Client: What chemical problem does this site pose?

Consultant: The target, a putative CC-NBS-LRR resistance protein from Trifolieae, or possibly one domain of it, presents exposed hydrophobic side chains beside a strand edge. A binder has to cover greasy surface while satisfying backbone hydrogen bonds and nearby polar groups. Every structure and effect we discuss is computed, and none is measured.

Client: The target sequence is MWFKNELNCLPSIHKMTFTWCSHLKALPDWICNISSLQRIEMKSCYNLALLPDGMTRLTNLHTLEINSCPLLIEECQTKTSATWSKIDHIPNIGSSYGT

The starting 94-residue minibinder is MKKEKEFAVKLKVYNNGEEIIREEIIIKDKKDFKKKAKEALENAKKDPEKYKILKKFFEVFSEIIDEELSDGENYVSFTDDIYTYRMRIVEIEQ

Predicted complex (target, then binder):
């Protein structure tokens, strides 16, 4: 029963960090159900290229940090409407290499 | 025949900077993780506070483990109002 449909399993989570998740290709869609999230950090996730369509549901998300995630940074820099439109509502978006 | 890879799933939980829980689970794959997580929760039922903390930990990290196990270092953490939960996955070299 403990992995069943838990409506309240993630209600108070404010921050998530993904570091060196080298095989992660997309942020998982279930993150968009954590309406309390204020901050997401992705560090050194070298194959990470995709953000879930539901990013716009994270209305409390204030900061998105993308450090040393080259595929995702390239997607954001080219400003393709699909990727950029998922995150351009977030007040603080940081991206960098090597920090 | 190649040896099957094993992974150490190291978990730590902190309250106000103080480590209050430390566990380690040795797994071969995602199915093995779910099995051993259920065993760890069963063993924790004697301590209701530890059970609640580990249940939340395993609920979050089972979603992450389902995505992909990888070679090398994997580090994911999350923070709620009280606790910081950290998971690190390290391949065990044979």
């Amino acid at each position: 029963m403990w992995f069943k449909n838990e409506l309240n399993c993630l209600p108070s989570i404010h921050k998530m960090t993904f570091t060196w998740c080298s095989h992660l290709k997309a942020l998982p869609d279930w993150i968009c159900n954590i309406s309390s999230l204020q901050r997401i950090e992705m560090k050194s996730c070298y194959n990470l290229a995709l953000l879930p369509d539901g990013m716009t549901r994270l209305t409390n998300l204030h900061t998105l940090e993308i450090n040393s995630c080259p595929l995702l940074i390239e997607e954001c820099q080219t400003k393709t409407s699909a990727t950029w439109s998922k995150i351009d509502h977030i007040p603080n978006i940081g991206s960098s290499y090597g920090t | 025949m190649k040896k099957e890879k094993e992974f150490a799933v190291k978990l730590k939980v902190y309250n106000n900077g103080e480590e209050i829980i430390r566990e380690e689970i040795i797994i071969k794959d995602k199915k093995d993780f779910k099995k051993k997580a259920k065993e760890a929760l069963e063993n924790a039922k004697k301590d209701p506070e530890k059970y609640k903390i580990l249940k939340k930990f395993f609920e979050v990290f089972s979603e992450i483990i389902d995505e992909e196990l990888s070679d090398g270092e994997n580090y994911v953490s999350f923070t709620d109002d009280i606790y910081t939960y950290r998971m690190r996955i390290v391949e065990i070299e044979q």

Each design modifies the best sequence so far, which we call the parent sequence. What happens with L41Y, K56T and V76N in the binder?

Consultant: Predicted affinity decreases sharply, and the model cannot place the binder reliably. In the parent, helix 2 residue K56 hydrogen-bonds to target S12, and V76 on strand 3 lies against target F18. Threonine may be too short and asparagine too polar for those roles. L41 has no steady target contact.

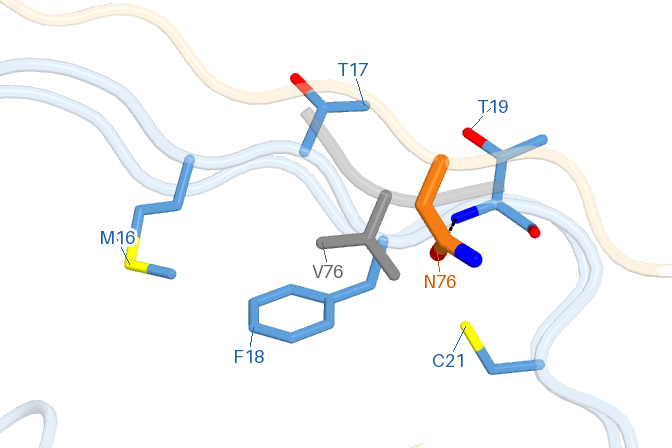
V76N near target M16 and F18, with the old side chain gray, the new one orange and target residues blue. Here and below, any dashes link polar atoms that lie close in one sampled model; some don't hold up in repeat predictions, and the text doesn't count them.

Client: What about K34L, S62W and I64F?

Consultant: Predicted affinity is essentially unchanged. L34 in helix 1 and W62 in helix 2 both meet target F3, while F64 keeps isoleucine's contact with target W30 and also reaches F18. The extra hydrophobic contact brings no net benefit, so the parent stays.

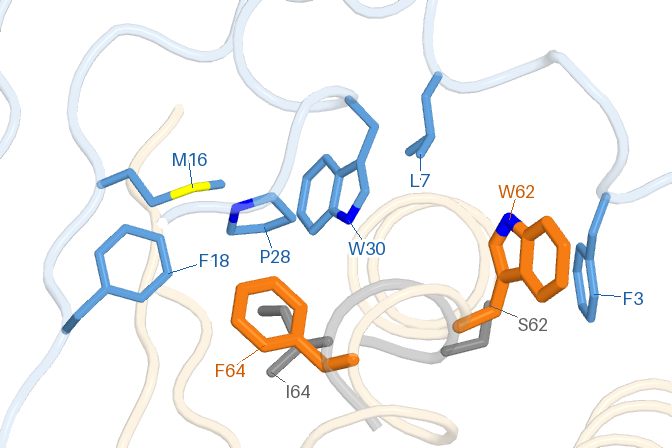
I64F and S62W with target F3, F18 and W30.

Client: And S62P with F78K?

Consultant: The pair is strongly disfavored by the calculation, leaving no dependable pose. F78 on strand 3 rests against target I13 and M16, where lysine would bring a charge to nonpolar surface. Proline could also disrupt helix 2, so either substitution may be responsible.

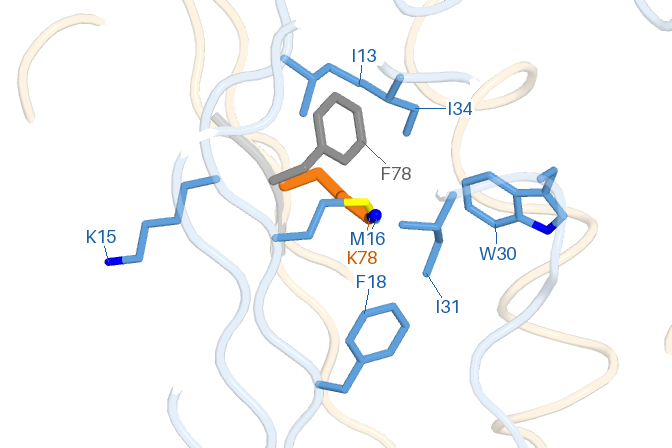
F78K overlaid on the parent's pose, near target I13 and M16.

Client: How do E63D and F78I fare?

Consultant: The modelled interaction holds about steady, and the parent is retained. The shorter D63 still touches target W30, and I78 covers target I13 and M16, although binder D80 loses target S12. Position 78 apparently does not require an aromatic ring.

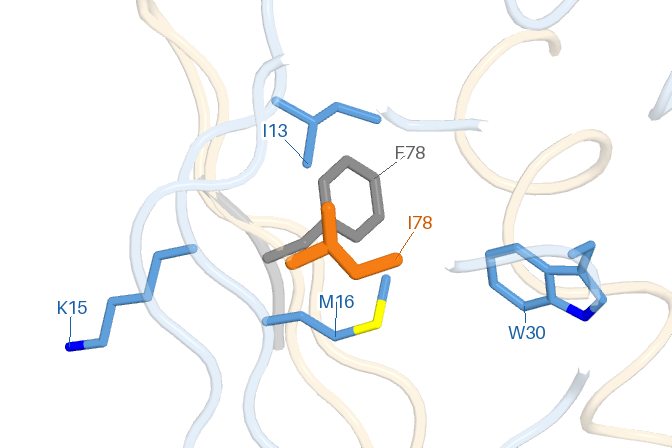
F78I beside target I13 and M16.

Client: What follows from K38I, E68K and V76T?

Consultant: This design is less likely to bind, by the model. I38 gains contact with target W2, but reversing the charge at loop position 68 comes with the loss of target H23. T76 still meets target F18, though its hydroxyl may suit that ring less than valine's methyl does.

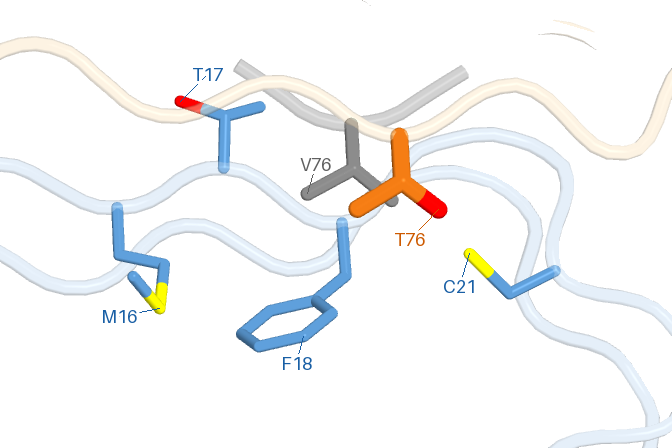
V76T near target M16 and F18.

Client: And E67K together with D80M?

Consultant: Predicted affinity decreases greatly, with no trustworthy placement of the binder. Both are acidic loop residues in the parent: E67 grazes target L24, P28 and W30, and D80 sits against target S12. Those modest contacts do not explain so large a loss.

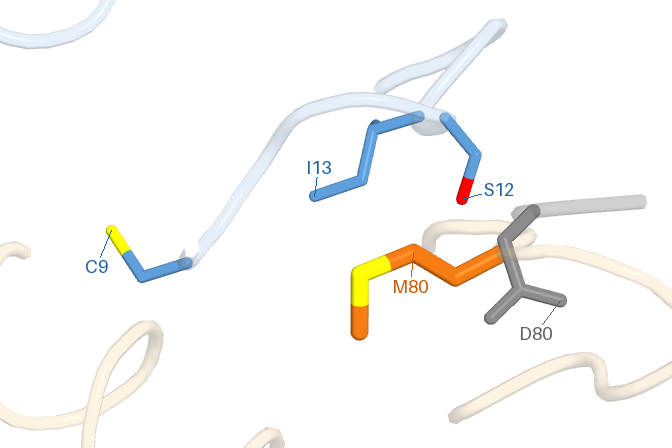
D80M superimposed on the parent's pose, near target S12 and I13.

Client: What do I64Y and L69Q do?

Consultant: The calculation is about neutral, so neither is kept. Like phenylalanine, Y64 reaches target F18 as well as W30, while Q69 gives up leucine's faint touch on target H23. Position 64 seems to have room for larger side chains without needing them.

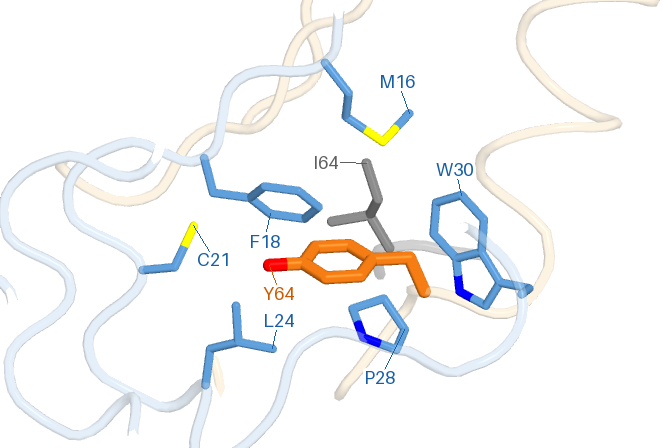
I64Y with target F18 and W30.

Client: How about S77F, D80S and E91Q?

Consultant: The modelled interaction gets much weaker, and the binding arrangement becomes uncertain. S77 pairs with target T17 through the backbone, which a bulky ring might disturb. D80, beside target S12, is again replaced, and E91 on strand 4 has no steady target contact. No single cause stands out.

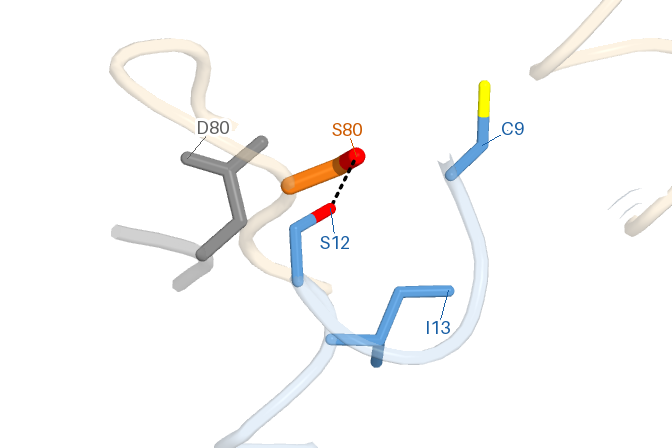
D80S near target S12 and I13.

Client: What is the result of A40I and T79E?

Consultant: Predicted affinity increases, and this becomes the parent sequence. E79 keeps threonine's backbone hydrogen bonds to target H14 and K15, and its side chain now lies along K15 and forms a salt bridge. That charge pairing is a plausible source of the gain, although I40, in helix 1 and without steady target contact, could help the fold.

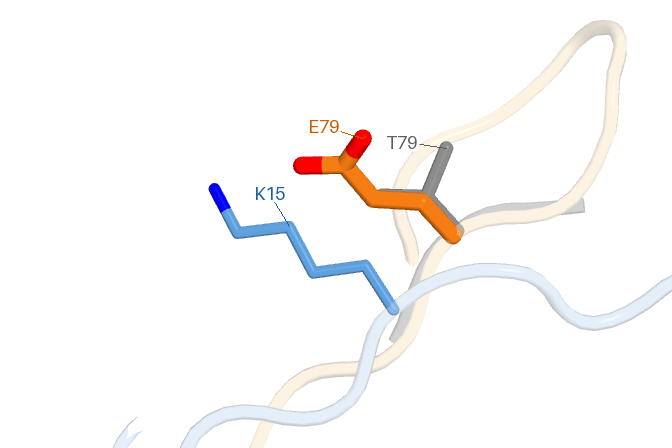
T79E beside target K15.

Client: From there, what about V60I, V76D and D80A?

Consultant: The design is far less likely to bind, by the model, and has no credible pose. Aspartate would put a charge against target F18, isoleucine adds bulk where V60 meets target W30, and alanine removes the carboxylate near target S12. Any of these could contribute.

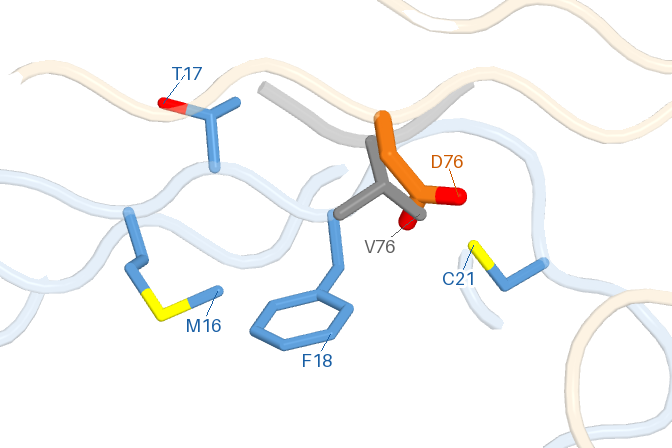
V76D laid onto the parent's pose, near target M16 and F18.

Client: And E59Y with F78D?

Consultant: They are disfavored by the calculation. Y59 removes a negative charge near target E6 and contacts target K4, L7 and L10. D78 forms a salt bridge to target K15 but abandons I13 and M16, while binder E79 loses its backbone bond to target H14. I infer that the new charge pair cannot replace the hydrophobic cover.

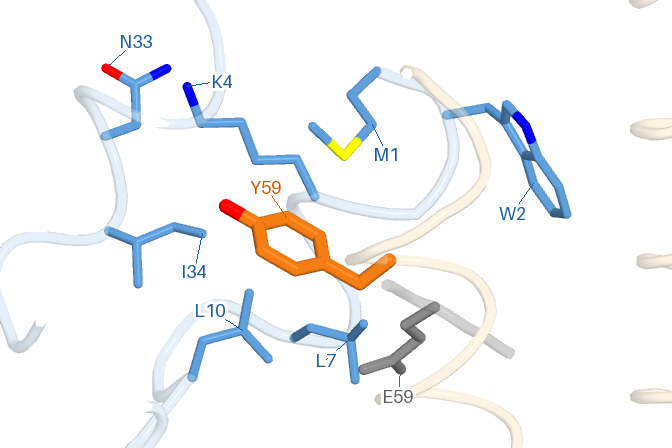
E59Y among target K4, L7 and L10.

Client: What happens with E59L, I64L and N74A?

Consultant: The modelled interaction gets stronger, and all three pass into the parent sequence. Glutamate 59 touched target W2 and sat near the like-charged E6, whereas leucine nestles among target F3, E6, L7 and L10. Exchanging repulsion for nonpolar contact probably helps, though it is not tested alone. L64 and A74 keep their respective contacts with target W30 and C21.

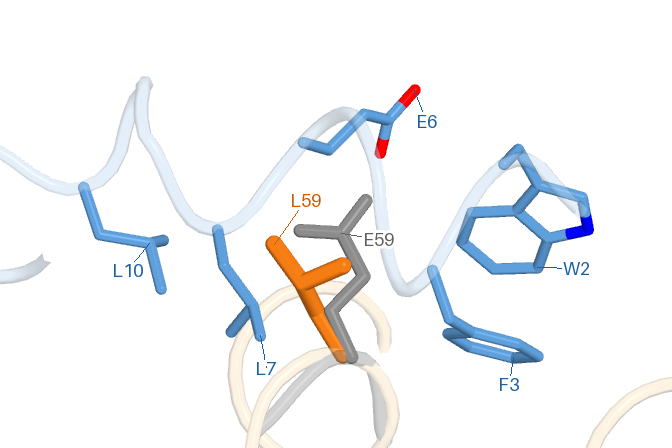
E59L among target F3, E6, L7 and L10.

Client: How do D71N, S77M and F78Y compare?

Consultant: Predicted affinity decreases steeply, although the contacts look similar. N71 still hydrogen-bonds to target H23, M77 adds side-chain contact to its pairing with target T17, and Y78 remains on target I13 and M16. Burying tyrosine's hydroxyl might be costly, but the contacts leave the drop unexplained.

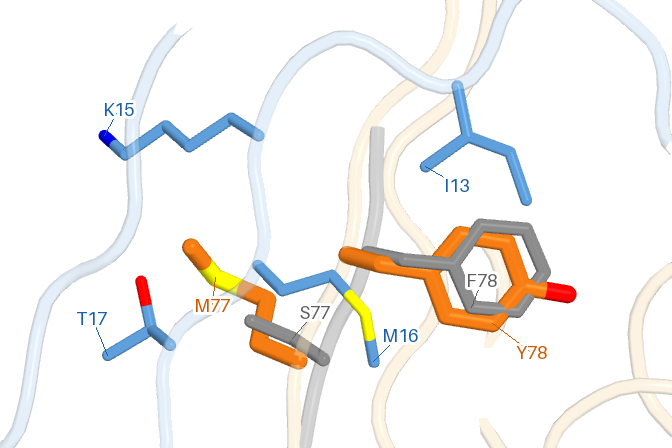
F78Y and S77M with target I13, M16 and T17.

Client: And E68V, F78E and D80Y?

Consultant: The calculation strongly disfavors them, and the binder shifts. V68 meets target C21, E78 leaves target I13 and M16 to hydrogen-bond with S12, and Y80 makes no steady contact. The strand pairing slips, putting binder Y75 opposite target T17 instead of T19. This suggests that the hydrophobic residue at 78 helps hold the register.

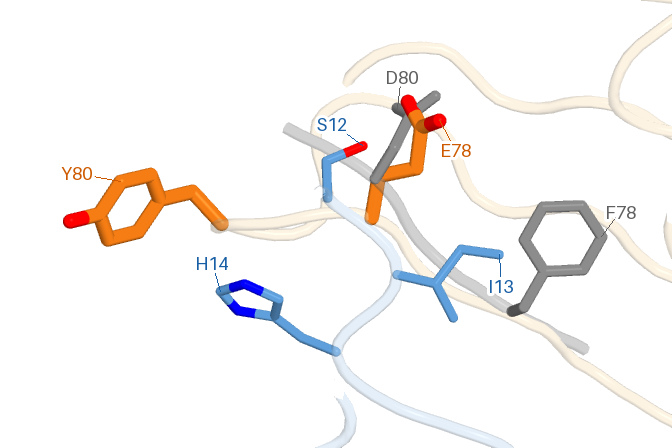
F78E and D80Y near target S12, I13 and H14, with the old binder laid onto the new pose.

Client: What comes of S62N, G72P and Y75I?

Consultant: This design is more likely to bind, by the model, and takes over as parent. N62 loses serine's contact with target F3. I75 keeps the backbone bond to target T19 but sheds tyrosine's side-chain contacts with T19 and W20. Binder D71 gains a hydrogen bond to target S22. Contacts alone hardly explain the gain; P72, with no steady target contact, may stiffen the loop, and isoleucine may suit the strand.

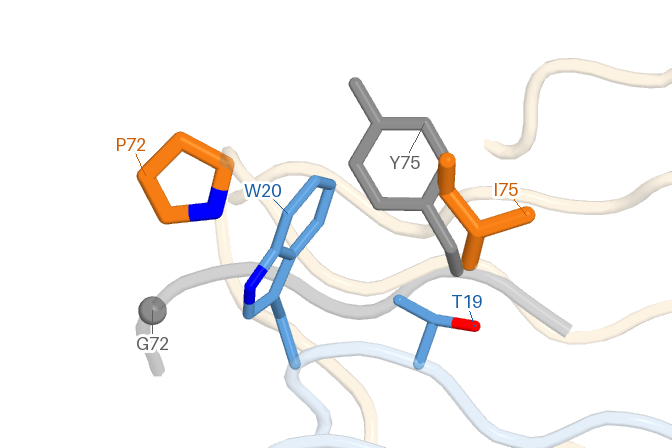
Y75I and G72P near target T19 and W20.

Client: What about E63G and S70G?

Consultant: Predicted affinity hardly moves, and the parent stands. G63 only brushes target W30, and G70 loses serine's backbone hydrogen bond to target H23. Binder E67 picks up target L24 and P28, which may compensate.

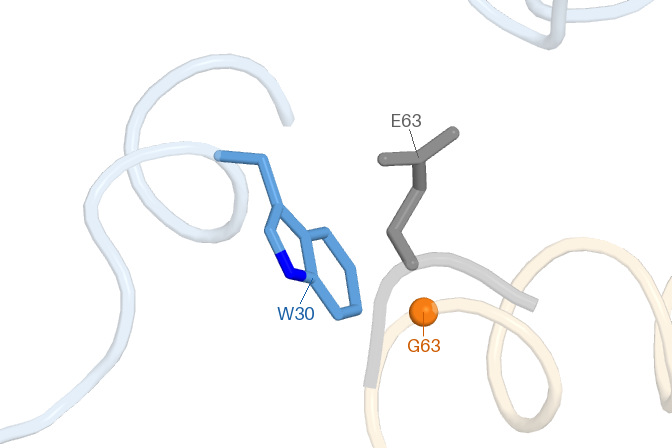
E63G beside target W30.

Client: And F7Y, D71A and A74T?

Consultant: The modelled interaction gets weaker. A71 touches target H23 but cannot make aspartate's side-chain hydrogen bond to S22, a plausible cost. T74 still meets target C21, and binder position 7, on strand 1, has no steady target contact either way.

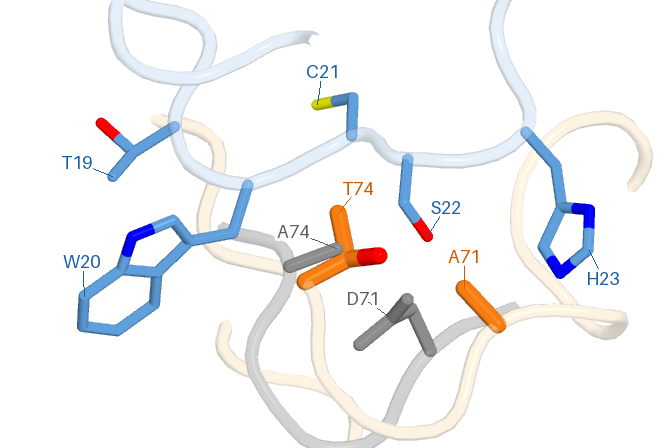
D71A and A74T near target C21, S22 and H23.

Client: Which design is best overall?

Consultant: The one carrying A40I, E59L, S62N, I64L, G72P, N74A, Y75I and T79E. Its predicted affinity is far higher than the starting design's, and its interface is modelled with confidence.

Its sequence is MKKEKEFAVKLKVYNNGEEIIREEIIIKDKKDFKKKAKEILENAKKDPEKYKILKKFFLVFNELIDEELSDPEAIVSFEDDIYTYRMRIVEIEQ

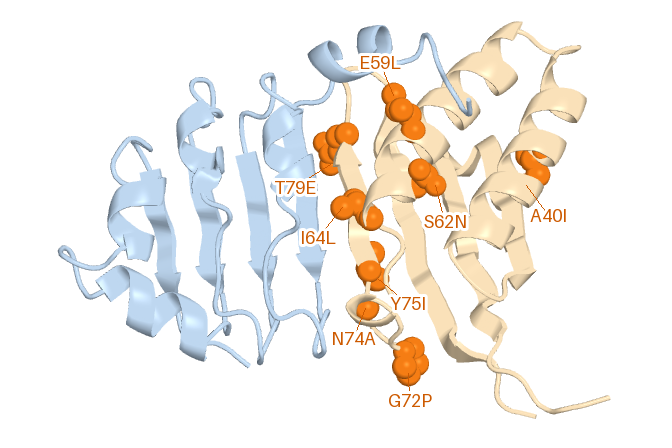
The final complex, with the target pale blue, the binder pale orange and side chains that differ from the start as orange spheres.

Client: So what does this target want from a binder?

Consultant: The predictions favor a strand, binder positions 75 to 79, paired with the target backbone between H14 and T19. It should offer valine at 76 to target F18, phenylalanine or isoleucine at 78 to target I13 and M16, and glutamate at 79 to target K15.

Alongside it, they favor a helix with leucine at 59 against target F3 and L10, hydrophobic residues at 60 and 64 near target W30 and P28, and lysines at 55 and 56 for target E6 and S12. In the loops, they favor keeping D71 by target S22 and D80 by target S12.

The model argues against polar or charged replacements at 76 and 78 and bulky ones at 77, while extra aromatic bulk at 62 or 64 shows no benefit. Because the substitutions come in groups, each preference remains an inference.